Student: What surface does this minibinder cover on its target, the short form of PPOD2 peroxidase from Hydra vulgaris?

The target sequence is: MKFKAKMKLCILFMMVTSLFAKEKRATLVHKVAIKALVNGLFVCAEKAGKQSLRANRAQIGPWETFEISFSDSQTLTLKSFANGKFVCAEKNGQFPLIANRDQAGPWETFTIVPNKEGVALKSHANGKFVTAENAGKSYLIANRDNADIWERFVIIYL

The starting binder, 63 residues long, is: QLTNREQFIQLYFQIFVNGAAMSREAKERVLKKMRKVVKDSSSDDREDLEKILRMLEEEIAEQ

Computed backbone of the complex, before any changes:
């Protein structure tokens, strides 16, 4: 049953990815807010994106709004409305996430993975899951091998 | 403006990515929009979009 369900999900991902190949446009974009499951707070690009991301806001404003762009069924980038910059897993993901890049490379690219009651985000910088460290009291950083409650997010389309 | 394929993909992501935050009623409204997009799609796409939509509906039903 679990193996069959996982195989169905993989097929679904492949079929959706093939739609991207048929579509001439390279990416699809949408406006979102991101809520950390661990504390129910919205991810904020602090100080208009000049500080690292932290899940500490109860309301959605420009600093809590991101443009999510999918290039296939699971591959995405996030651009902050605070400053128009891509969210980066600085120094191969060794530093907290910060919206400071004009262009998107591997450090700005994530794989989205379904994960109980939400999604997890795996950074292409180092293959680690983004965590809301210290139950969301610290900055977001891609440093976890597994996706538990601190690594789960609810992405809300706006 | 978005093509039918692009509209379908965006609605798919809304369910897949945002579904945990959605009521059953909200999910049904999105699925209804997706069914209309499939119905309005070209014959070249309709079979593939219909299959994807069915798999998505099955995934939701298993939650």
């Amino acid at each position: 049953m679990k193996f069959k369900a996982k195989m169905k999900l993989c097929i679904l991902f492949m079929m959706v990815t093939s739609l991207f190949a048929k579509e001439k446009r390279a990416t699809l974009v949408h406006k979102v807010a991101i809520k950390a499951l661990v504390n129910g707070l919205f991810v904020c690009a602090e100080k208009a994106g000049k500080q690292s991301l932290r899940a500490n806001r109860a309301q959605i404003g420009p600093w809590e709004t991101f443009e999510i762009s999918f290039s296939d069924s699971q591959t995405l980038t996030l651009k902050s409305f605070a400053n128009g910059k891509f969210v980066c897993a600085e120094k191969n993901g060794q530093f907290p996430l910060i919206a400071n890049r004009d262009q998107a490379g591997p450090w700005e690219t994530f794989t989205i993975v379904p994960n109980k009651e939400g999604v997890a985000l795996k950074s292409h910088a180092n293959g680690k899951f983004v965590t809301a460290e210290n139950a969301g009291k610290s900055y977001l950083i891609a440093n976890r091998d597994n996706a538990d409650i601190w690594e789960r997010f609810v992405i809300i389309y706006l | 403006q978005l093509t039918n394929r692009e509209q379908f993909i965006q609605l798919y992501f809304q369910i897949f990515v945002n579904g945990a935050a959605m009521s059953r009623e909200a999910k049904e409204r999105v699925l209804k929009k997706m069914r209309k997009v499939v119905k309005d799609s070209s014959s070249d796409d309709r079979e593939d979009l219909e299959k994807i939509l069915r798999m998505l509906e099955e995934e939701i039903a298993e939650q």

Tutor: It covers a largely hydrophobic helix near the target's N-terminus, including Leu12, Met15, Val16 and Leu19, and neighboring strands that carry Leu28, Phe70, Ile112 and Tyr157. The site also includes the charged target residues Lys8, Lys22, Glu23 and Arg25. The binder meets this surface mainly with its first and third helices. All structures and binding outcomes here come from computed models rather than measurements.

Student: What does p.Phe16Ala + p.Lys32Arg do in the first trial?

Tutor: Computed binding drops sharply, so the starting design stays. Binder Phe16 rests against target Phe13 and Pro114, while binder Lys32 has no consistent target contact. The variant cannot be placed reliably on the target. Losing the large ring is the likelier cause, although the two mutations are not separated.

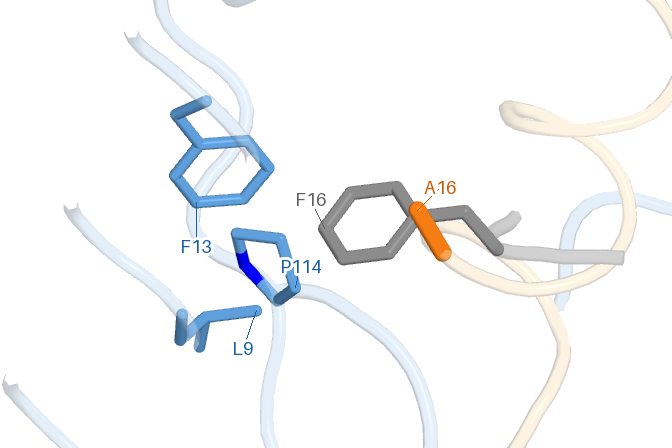
Binder p.Phe16Ala is shown near target Leu9, Phe13 and Pro114, with the old side chain gray, the new one orange and target residues blue. Throughout, dashed lines are the polar contacts of just the one model drawn; a bond that most other predictions lack is treated as absent in the text.

Student: And p.Gln14Arg + p.Glu59His?

Tutor: The pair is expected to enhance affinity, and it gives the best design so far. Binder Arg14 lies against target Tyr157, as the glutamine does. Binder His59 reaches target Leu9, where the glutamate has no lasting partner, and binder Ala20 picks up target Val154. Broader coverage may explain the gain, but neither mutation can be credited alone.

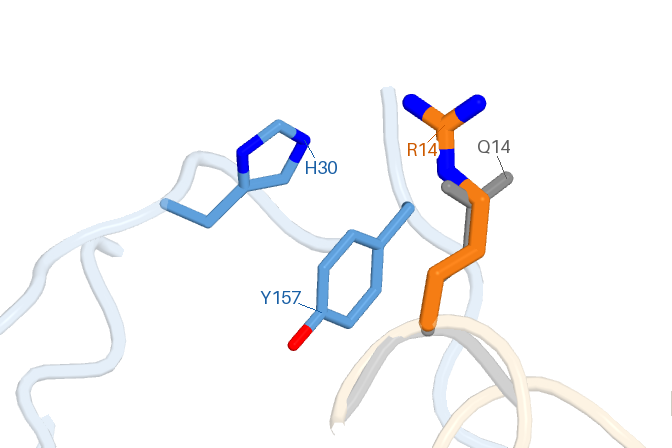
Binder p.Gln14Arg is shown with target His30 and Tyr157.

Student: How does p.Tyr12Phe fare on that design?

Tutor: It is far less likely to bind, by the model, and is dropped. Binder Tyr12 sits against target Leu12 and Val16, whereas the variant has no dependable placement. Only a hydroxyl is removed, which suggests that this group matters, though the contacts do not show why.

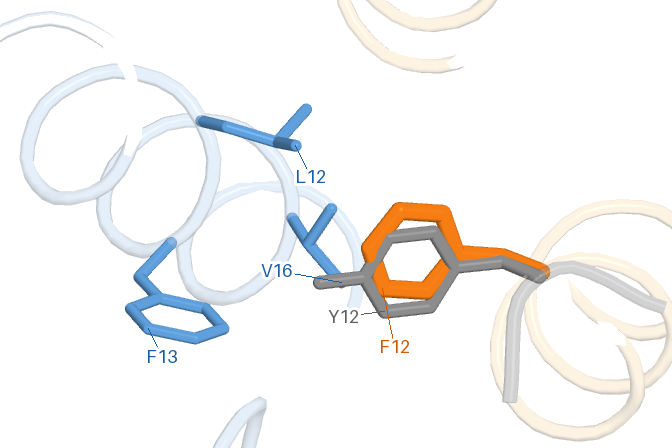
Binder p.Tyr12Phe appears beside target Leu12, Phe13 and Val16.

Student: What about p.Arg5Trp + p.Glu6Asp?

Tutor: Predicted binding falls steeply, and neither is kept. Binder Arg5 forms a salt bridge with target Glu23 and a hydrogen bond to the backbone of target Lys22, while binder Glu6 pairs with target Arg25. No trustworthy complex emerges for the variant. Tryptophan removes a positive charge and aspartate shortens the acid's reach, so either could upset these pairings.

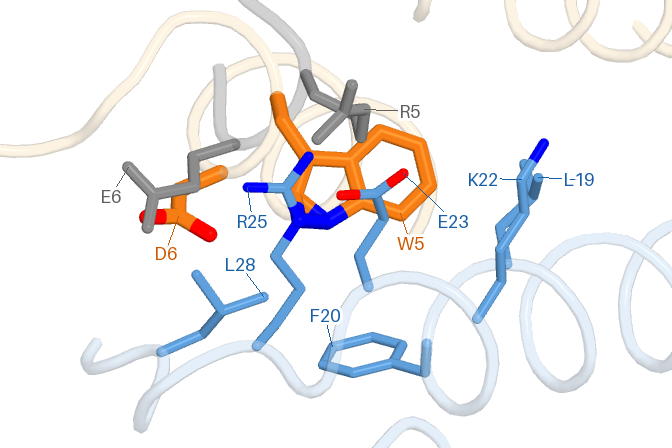
Binder p.Arg5Trp + p.Glu6Asp is drawn with target residues including Lys22, Glu23, Arg25 and Leu28.

Student: What comes of p.Ile9Leu + p.Ala20Glu?

Tutor: Computed binding is about the same, so the best design so far stands. Binder Leu9 touches target Leu19, Phe20 and Leu28, just as isoleucine does. Binder Glu20 gains a hydrogen bond to the backbone of target Glu117 but gives up target Val154, and binder Asn18 loses its contacts with target Tyr157. These changes may cancel.

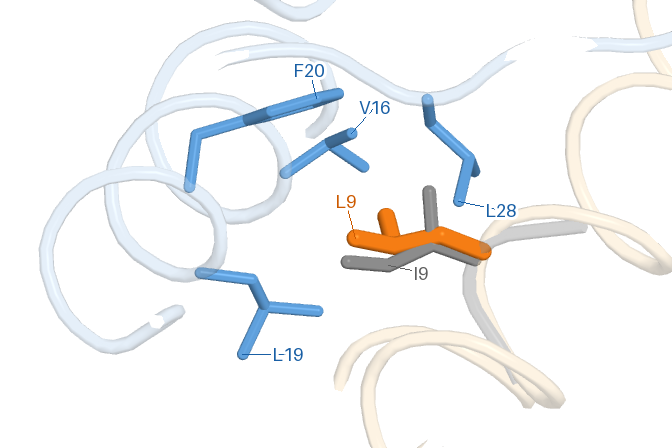
Binder p.Ile9Leu is shown among target Val16, Leu19, Phe20 and Leu28.

Student: And the trial of p.Glu6Leu + p.Ile52Gln?

Tutor: It is expected to reduce affinity greatly, and is set aside. Binder Ile52 nestles against target Met15, Val16 and Leu19, and the variant finds no convincing position. A polar amide probably suits that greasy patch poorly, but the acid that pairs with target Arg25 is removed too.

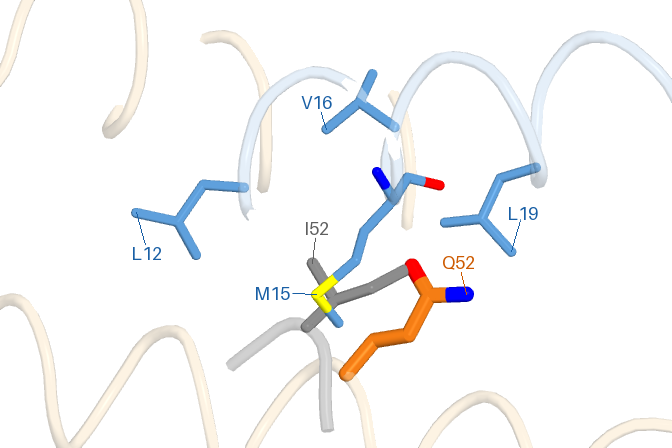
Binder p.Ile52Gln is drawn with target Leu12, Met15, Val16 and Leu19.

Student: What does p.Ile52Lys do by itself?

Tutor: Computed binding goes far down, so isoleucine stays. Again the model cannot settle on a complex. This time binder position 52 is isolated, supporting the idea that the patch around target Val16 needs a nonpolar partner. Burying a charge there would be costly.

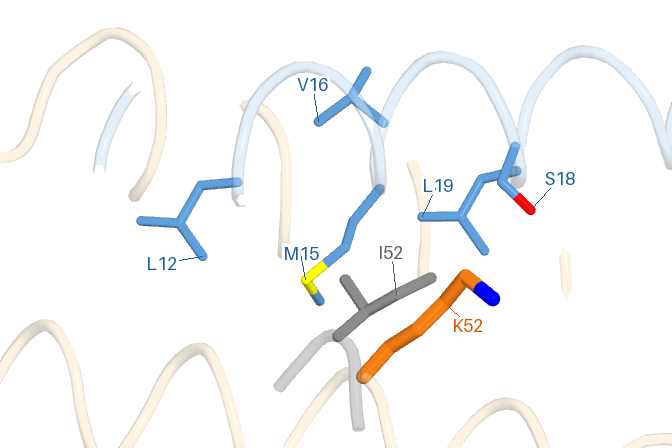
Binder p.Ile52Lys appears near target Leu12, Met15, Val16, Ser18 and Leu19.

Student: How about p.Met55Ile?

Tutor: Predicted affinity hardly moves, and methionine remains. Both side chains touch target Lys8, Ile11 and Leu12, which fits an even exchange of hydrophobic residues. Elsewhere, binder Phe13 gains target Leu28 while binder Phe16 loses target Leu9.

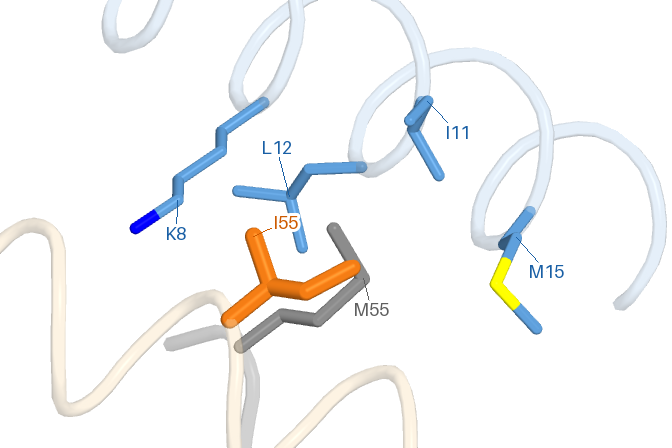
Binder p.Met55Ile is shown with target Lys8, Ile11, Leu12 and Met15.

Student: What happens with p.Asn18Trp + p.His59Val?

Tutor: The design is about as likely to bind, by the model, and the pair is not adopted. Binder Trp18 spreads over target His30, Ile68, Phe70, Ile155 and Tyr157, but lacks asparagine's hydrogen bond to the Tyr157 backbone. Binder Val59 meets target Lys8 and Leu12 instead of Leu9. Binder Val17 loses target Phe70, Ile155 and Tyr157, so the tryptophan may largely be taking over its neighbor's surface.

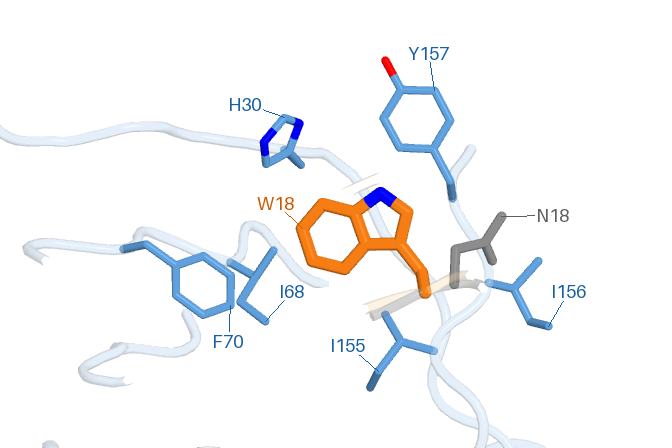
Binder p.Asn18Trp is drawn with target His30, Ile68, Phe70, Ile155, Ile156 and Tyr157.

Student: And p.Met55Leu?

Tutor: Computed binding goes up, and Leu55 joins Arg14 and His59 in the best design so far. It touches the same target Lys8, Ile11 and Leu12. Binder Phe13 gains a backbone hydrogen bond to target Tyr157, binder Asp48 reaches target Met15, and binder His59 reaches target Pro114, while binder Glu62 loses its salt bridge to target Lys8. Since isoleucine brings no gain, leucine's shape may seat the helices better.

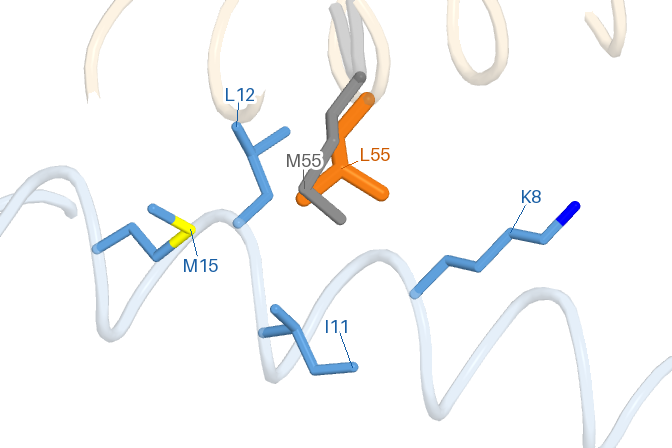
Binder p.Met55Leu appears beside target Lys8, Ile11, Leu12 and Met15.

Student: With that leucine present, what does p.Tyr12Phe do?

Tutor: A large loss of affinity is again predicted, so tyrosine stays. Here binder Phe12 still contacts target Leu12 and Val16. Binder His59 leaves target Pro114, and binder Glu62 regains target Lys8. These small shifts do not explain so large a drop.

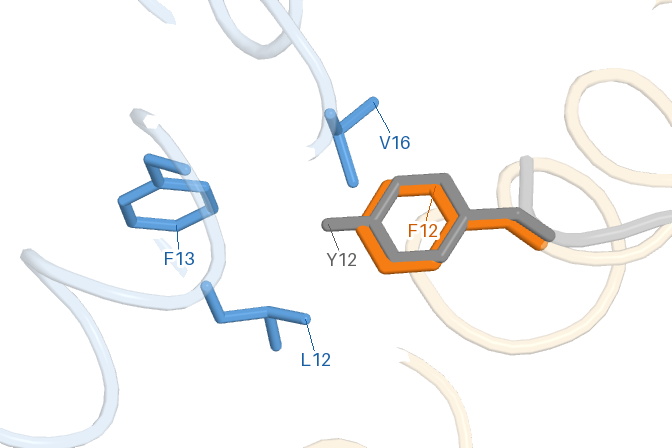
Binder p.Tyr12Phe is shown with target Leu12, Phe13 and Val16.

Student: How does p.Phe16Trp turn out?

Tutor: Modelled binding goes down a long way, and the mutation is discarded. Binder Trp16 keeps target Phe13 and Pro114 and adds Leu9 and Leu12, but binder His59 loses target Pro114. Taken with the earlier pair containing alanine, this suggests a space sized for phenylalanine. Touching more residues need not mean fitting better.

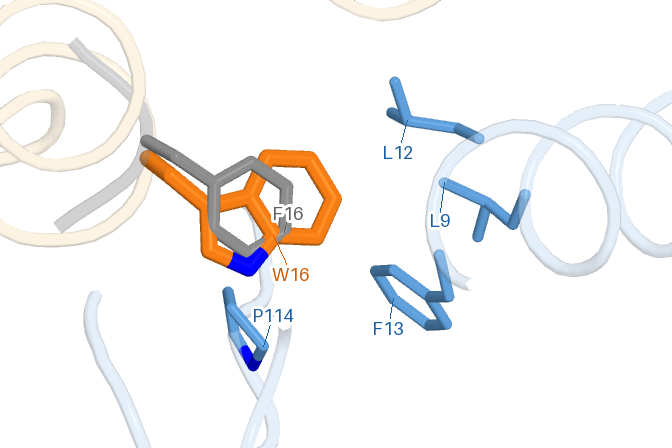
Binder p.Phe16Trp is drawn among target Leu9, Leu12, Phe13 and Pro114.

Student: What about p.Asn18Ser + p.Leu56Tyr?

Tutor: That design is less likely to bind, by the model, and is not kept. Binder Ser18 hydrogen bonds to the backbones of target Ile155 and Tyr157 but loses asparagine's packing against Tyr157. Binder Tyr56 leans on target Leu12, which leucine only grazes. The binder's Phe13 backbone bond to target Tyr157 and Asp48 contact with target Met15 also disappear. Either mutation could be responsible.

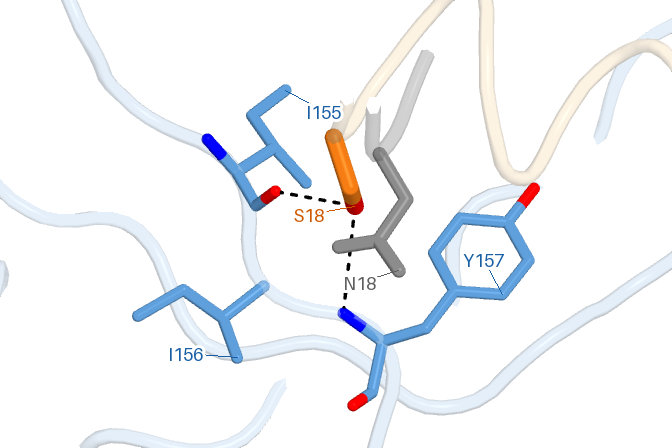
Binder p.Asn18Ser appears with target Ile155, Ile156 and Tyr157.

Student: And p.Thr3Ser + p.Leu49Met?

Tutor: Computed binding is essentially unchanged, so neither is carried forward. Binder Ser3 retains threonine's hydrogen bond to target Glu23, plausibly because both carry a hydroxyl. Binder Met49 only brushes target Leu19, where leucine makes fuller contact, but binder Arg5 now touches that residue.

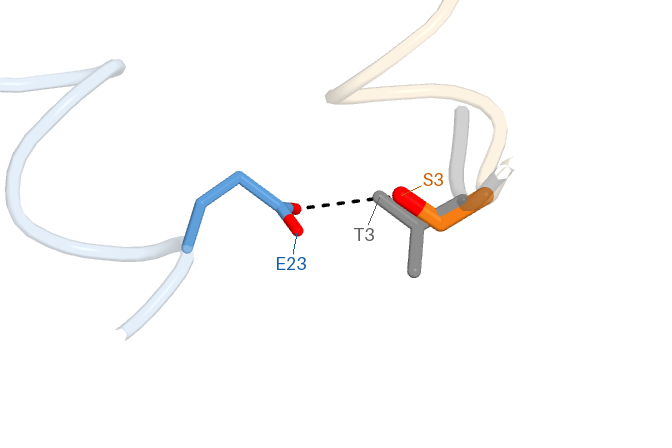
Binder p.Thr3Ser is shown beside target Glu23.

Student: What is the outcome of p.Glu6Leu + p.Phe13Leu?

Tutor: The model finds it more likely to bind, and both mutations enter the best design so far. Binder Leu6 rests on target Leu28, giving up the salt bridge with target Arg25 but also removing a negative charge close to target Glu23. Binder Leu13 keeps target Leu28 and Phe70 while losing Phe20, Ser73 and the backbone bond to Tyr157. Relief of repulsion may help, though neither mutation is isolated. The result also points to binder Gln52 as the likelier problem in the earlier pair with Leu6.

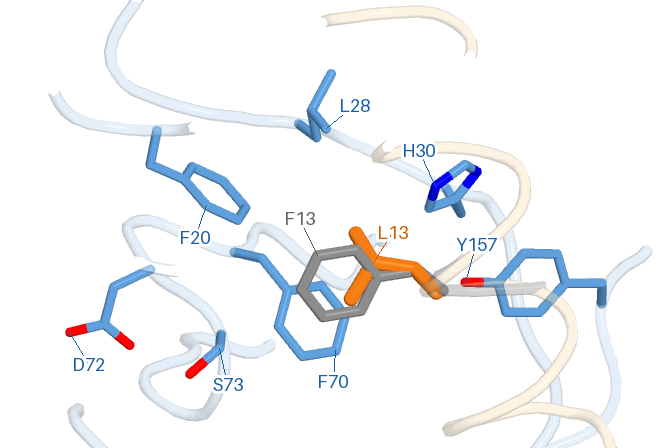
Binder p.Phe13Leu is drawn with target residues including Phe20, Leu28, Phe70, Ser73 and Tyr157.

Student: How does p.Tyr12Phe + p.Asn18Ser compare with that?

Tutor: Predicted binding is far weaker, and both are rejected. Binder Phe12 touches target Phe13 as well as Leu12 and Val16, and binder Ser18 bonds to the backbones of target Ile155 and Tyr157. Binder Leu13, Asp48 and Leu55 lose target Leu28, Met15 and Lys8, respectively. The drop matches the other trials with Phe12, although serine may contribute.

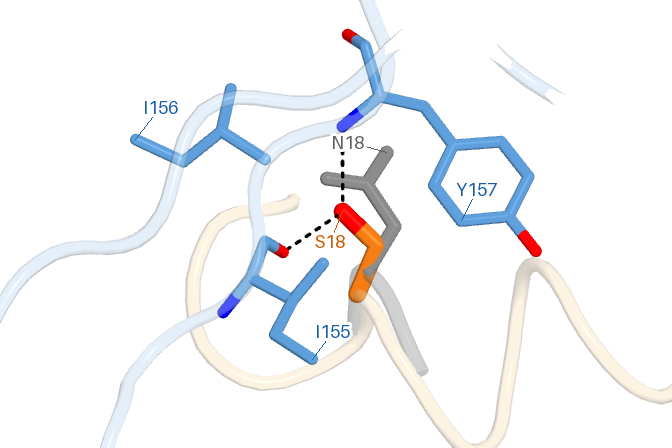
Binder p.Asn18Ser is shown near target Ile155, Ile156 and Tyr157.

Student: And p.Tyr12His?

Tutor: It is expected to reduce affinity sharply, so tyrosine remains. The variant has no reliable arrangement on the target. Histidine is smaller and more polar, and may cover target Leu12 and Val16 poorly. Since phenylalanine also fares badly, the position seems to need both tyrosine's ring and its hydroxyl.

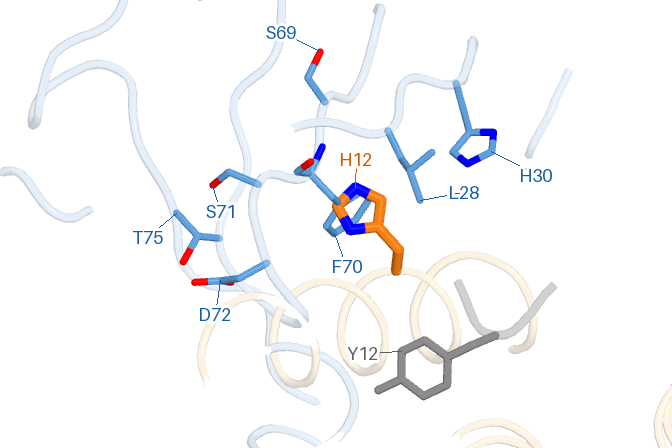
Binder p.Tyr12His, laid onto the earlier design's pose, is drawn with target residues including Leu28, His30, Phe70 and Asp72.

Student: What does p.Arg5Met + p.Ala21Glu do?

Tutor: Computed binding goes down, and the pair is left behind. Binder Met5 touches target Leu19 and Glu23 but cannot form arginine's salt bridge to Glu23. Binder Glu21 pairs with target Lys35 and contacts Val154 and Ile156, which alanine scarcely reaches, while binder Ala20 loses target Val154. The new charge pair may not repay the lost one, but the effects are not separated.

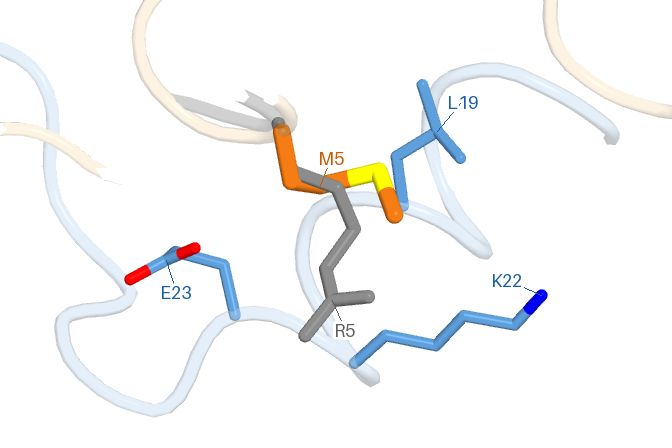
Binder p.Arg5Met appears with target Leu19, Lys22 and Glu23.

Student: What about p.Leu6Met + p.Val17Asn?

Tutor: The design is much less likely to bind, by the model, and neither is kept. Binder Val17 fits among target Phe70, Ile112, Ile155 and Tyr157, whereas asparagine retains only Ile112. Binder Asn18 also loses its bond to the target Tyr157 backbone. Binder Met6 keeps target Leu28 and adds Glu23 and Arg25, so the polar residue in a hydrophobic cluster is the more plausible cause.

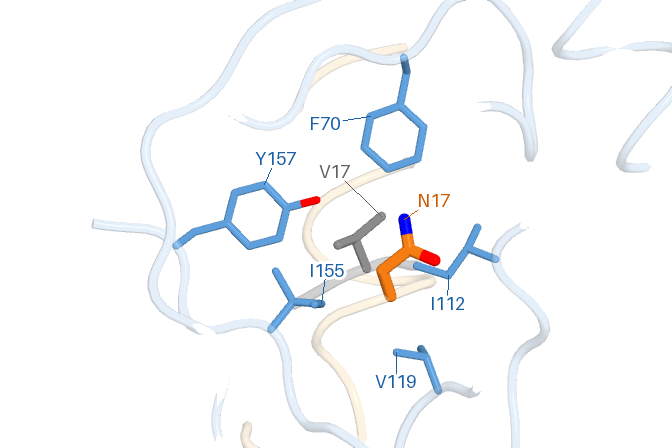
Binder p.Val17Asn is shown among target Phe70, Ile112, Val119, Ile155 and Tyr157.

Student: Which design is best overall?

Tutor: The one carrying p.Glu6Leu + p.Phe13Leu + p.Gln14Arg + p.Met55Leu + p.Glu59His. Its computed binding is far better than that of the starting design, and its interface is predicted with confidence.

Its sequence is: QLTNRLQFIQLYLRIFVNGAAMSREAKERVLKKMRKVVKDSSSDDREDLEKILRLLEEHIAEQ

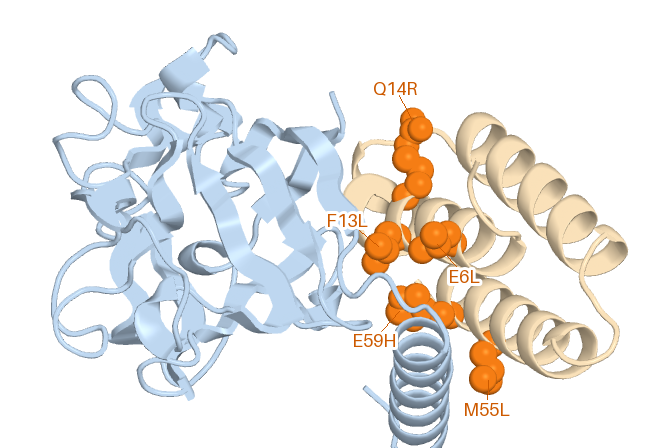
The whole final complex shows the target in pale blue and the binder in pale orange, with side chains that differ from the start as orange spheres.

Student: So what does this target want from a binder?

Tutor: The predictions favor closely fitted, mostly hydrophobic side chains. Against the target helix, that means binder Tyr12, Phe16, a nonpolar residue such as Ile52, and leucine at 55, with isoleucine or apparently leucine at 9. Toward the target strands, they favor binder Leu6 and Leu13 as a pair, a nonpolar Val17, and Asn18 bonding to the backbone of target Tyr157. Binder Arg14 and His59, also favored together, meet target Tyr157 and Leu9.

Around this core, the final model has complementary charges: binder Arg5 with target Glu23, binder Asp45 and Asp48 with target Lys22, and binder Glu58 with target Lys8.

In the binder, the predictions argue against phenylalanine or histidine at 12, tryptophan at 16 and lysine at 52. Less directly, because the evidence comes from paired mutations, they also discourage shrinking Phe16, removing the charge of Arg5, placing serine at 18, or putting polar amides at 17 or 52.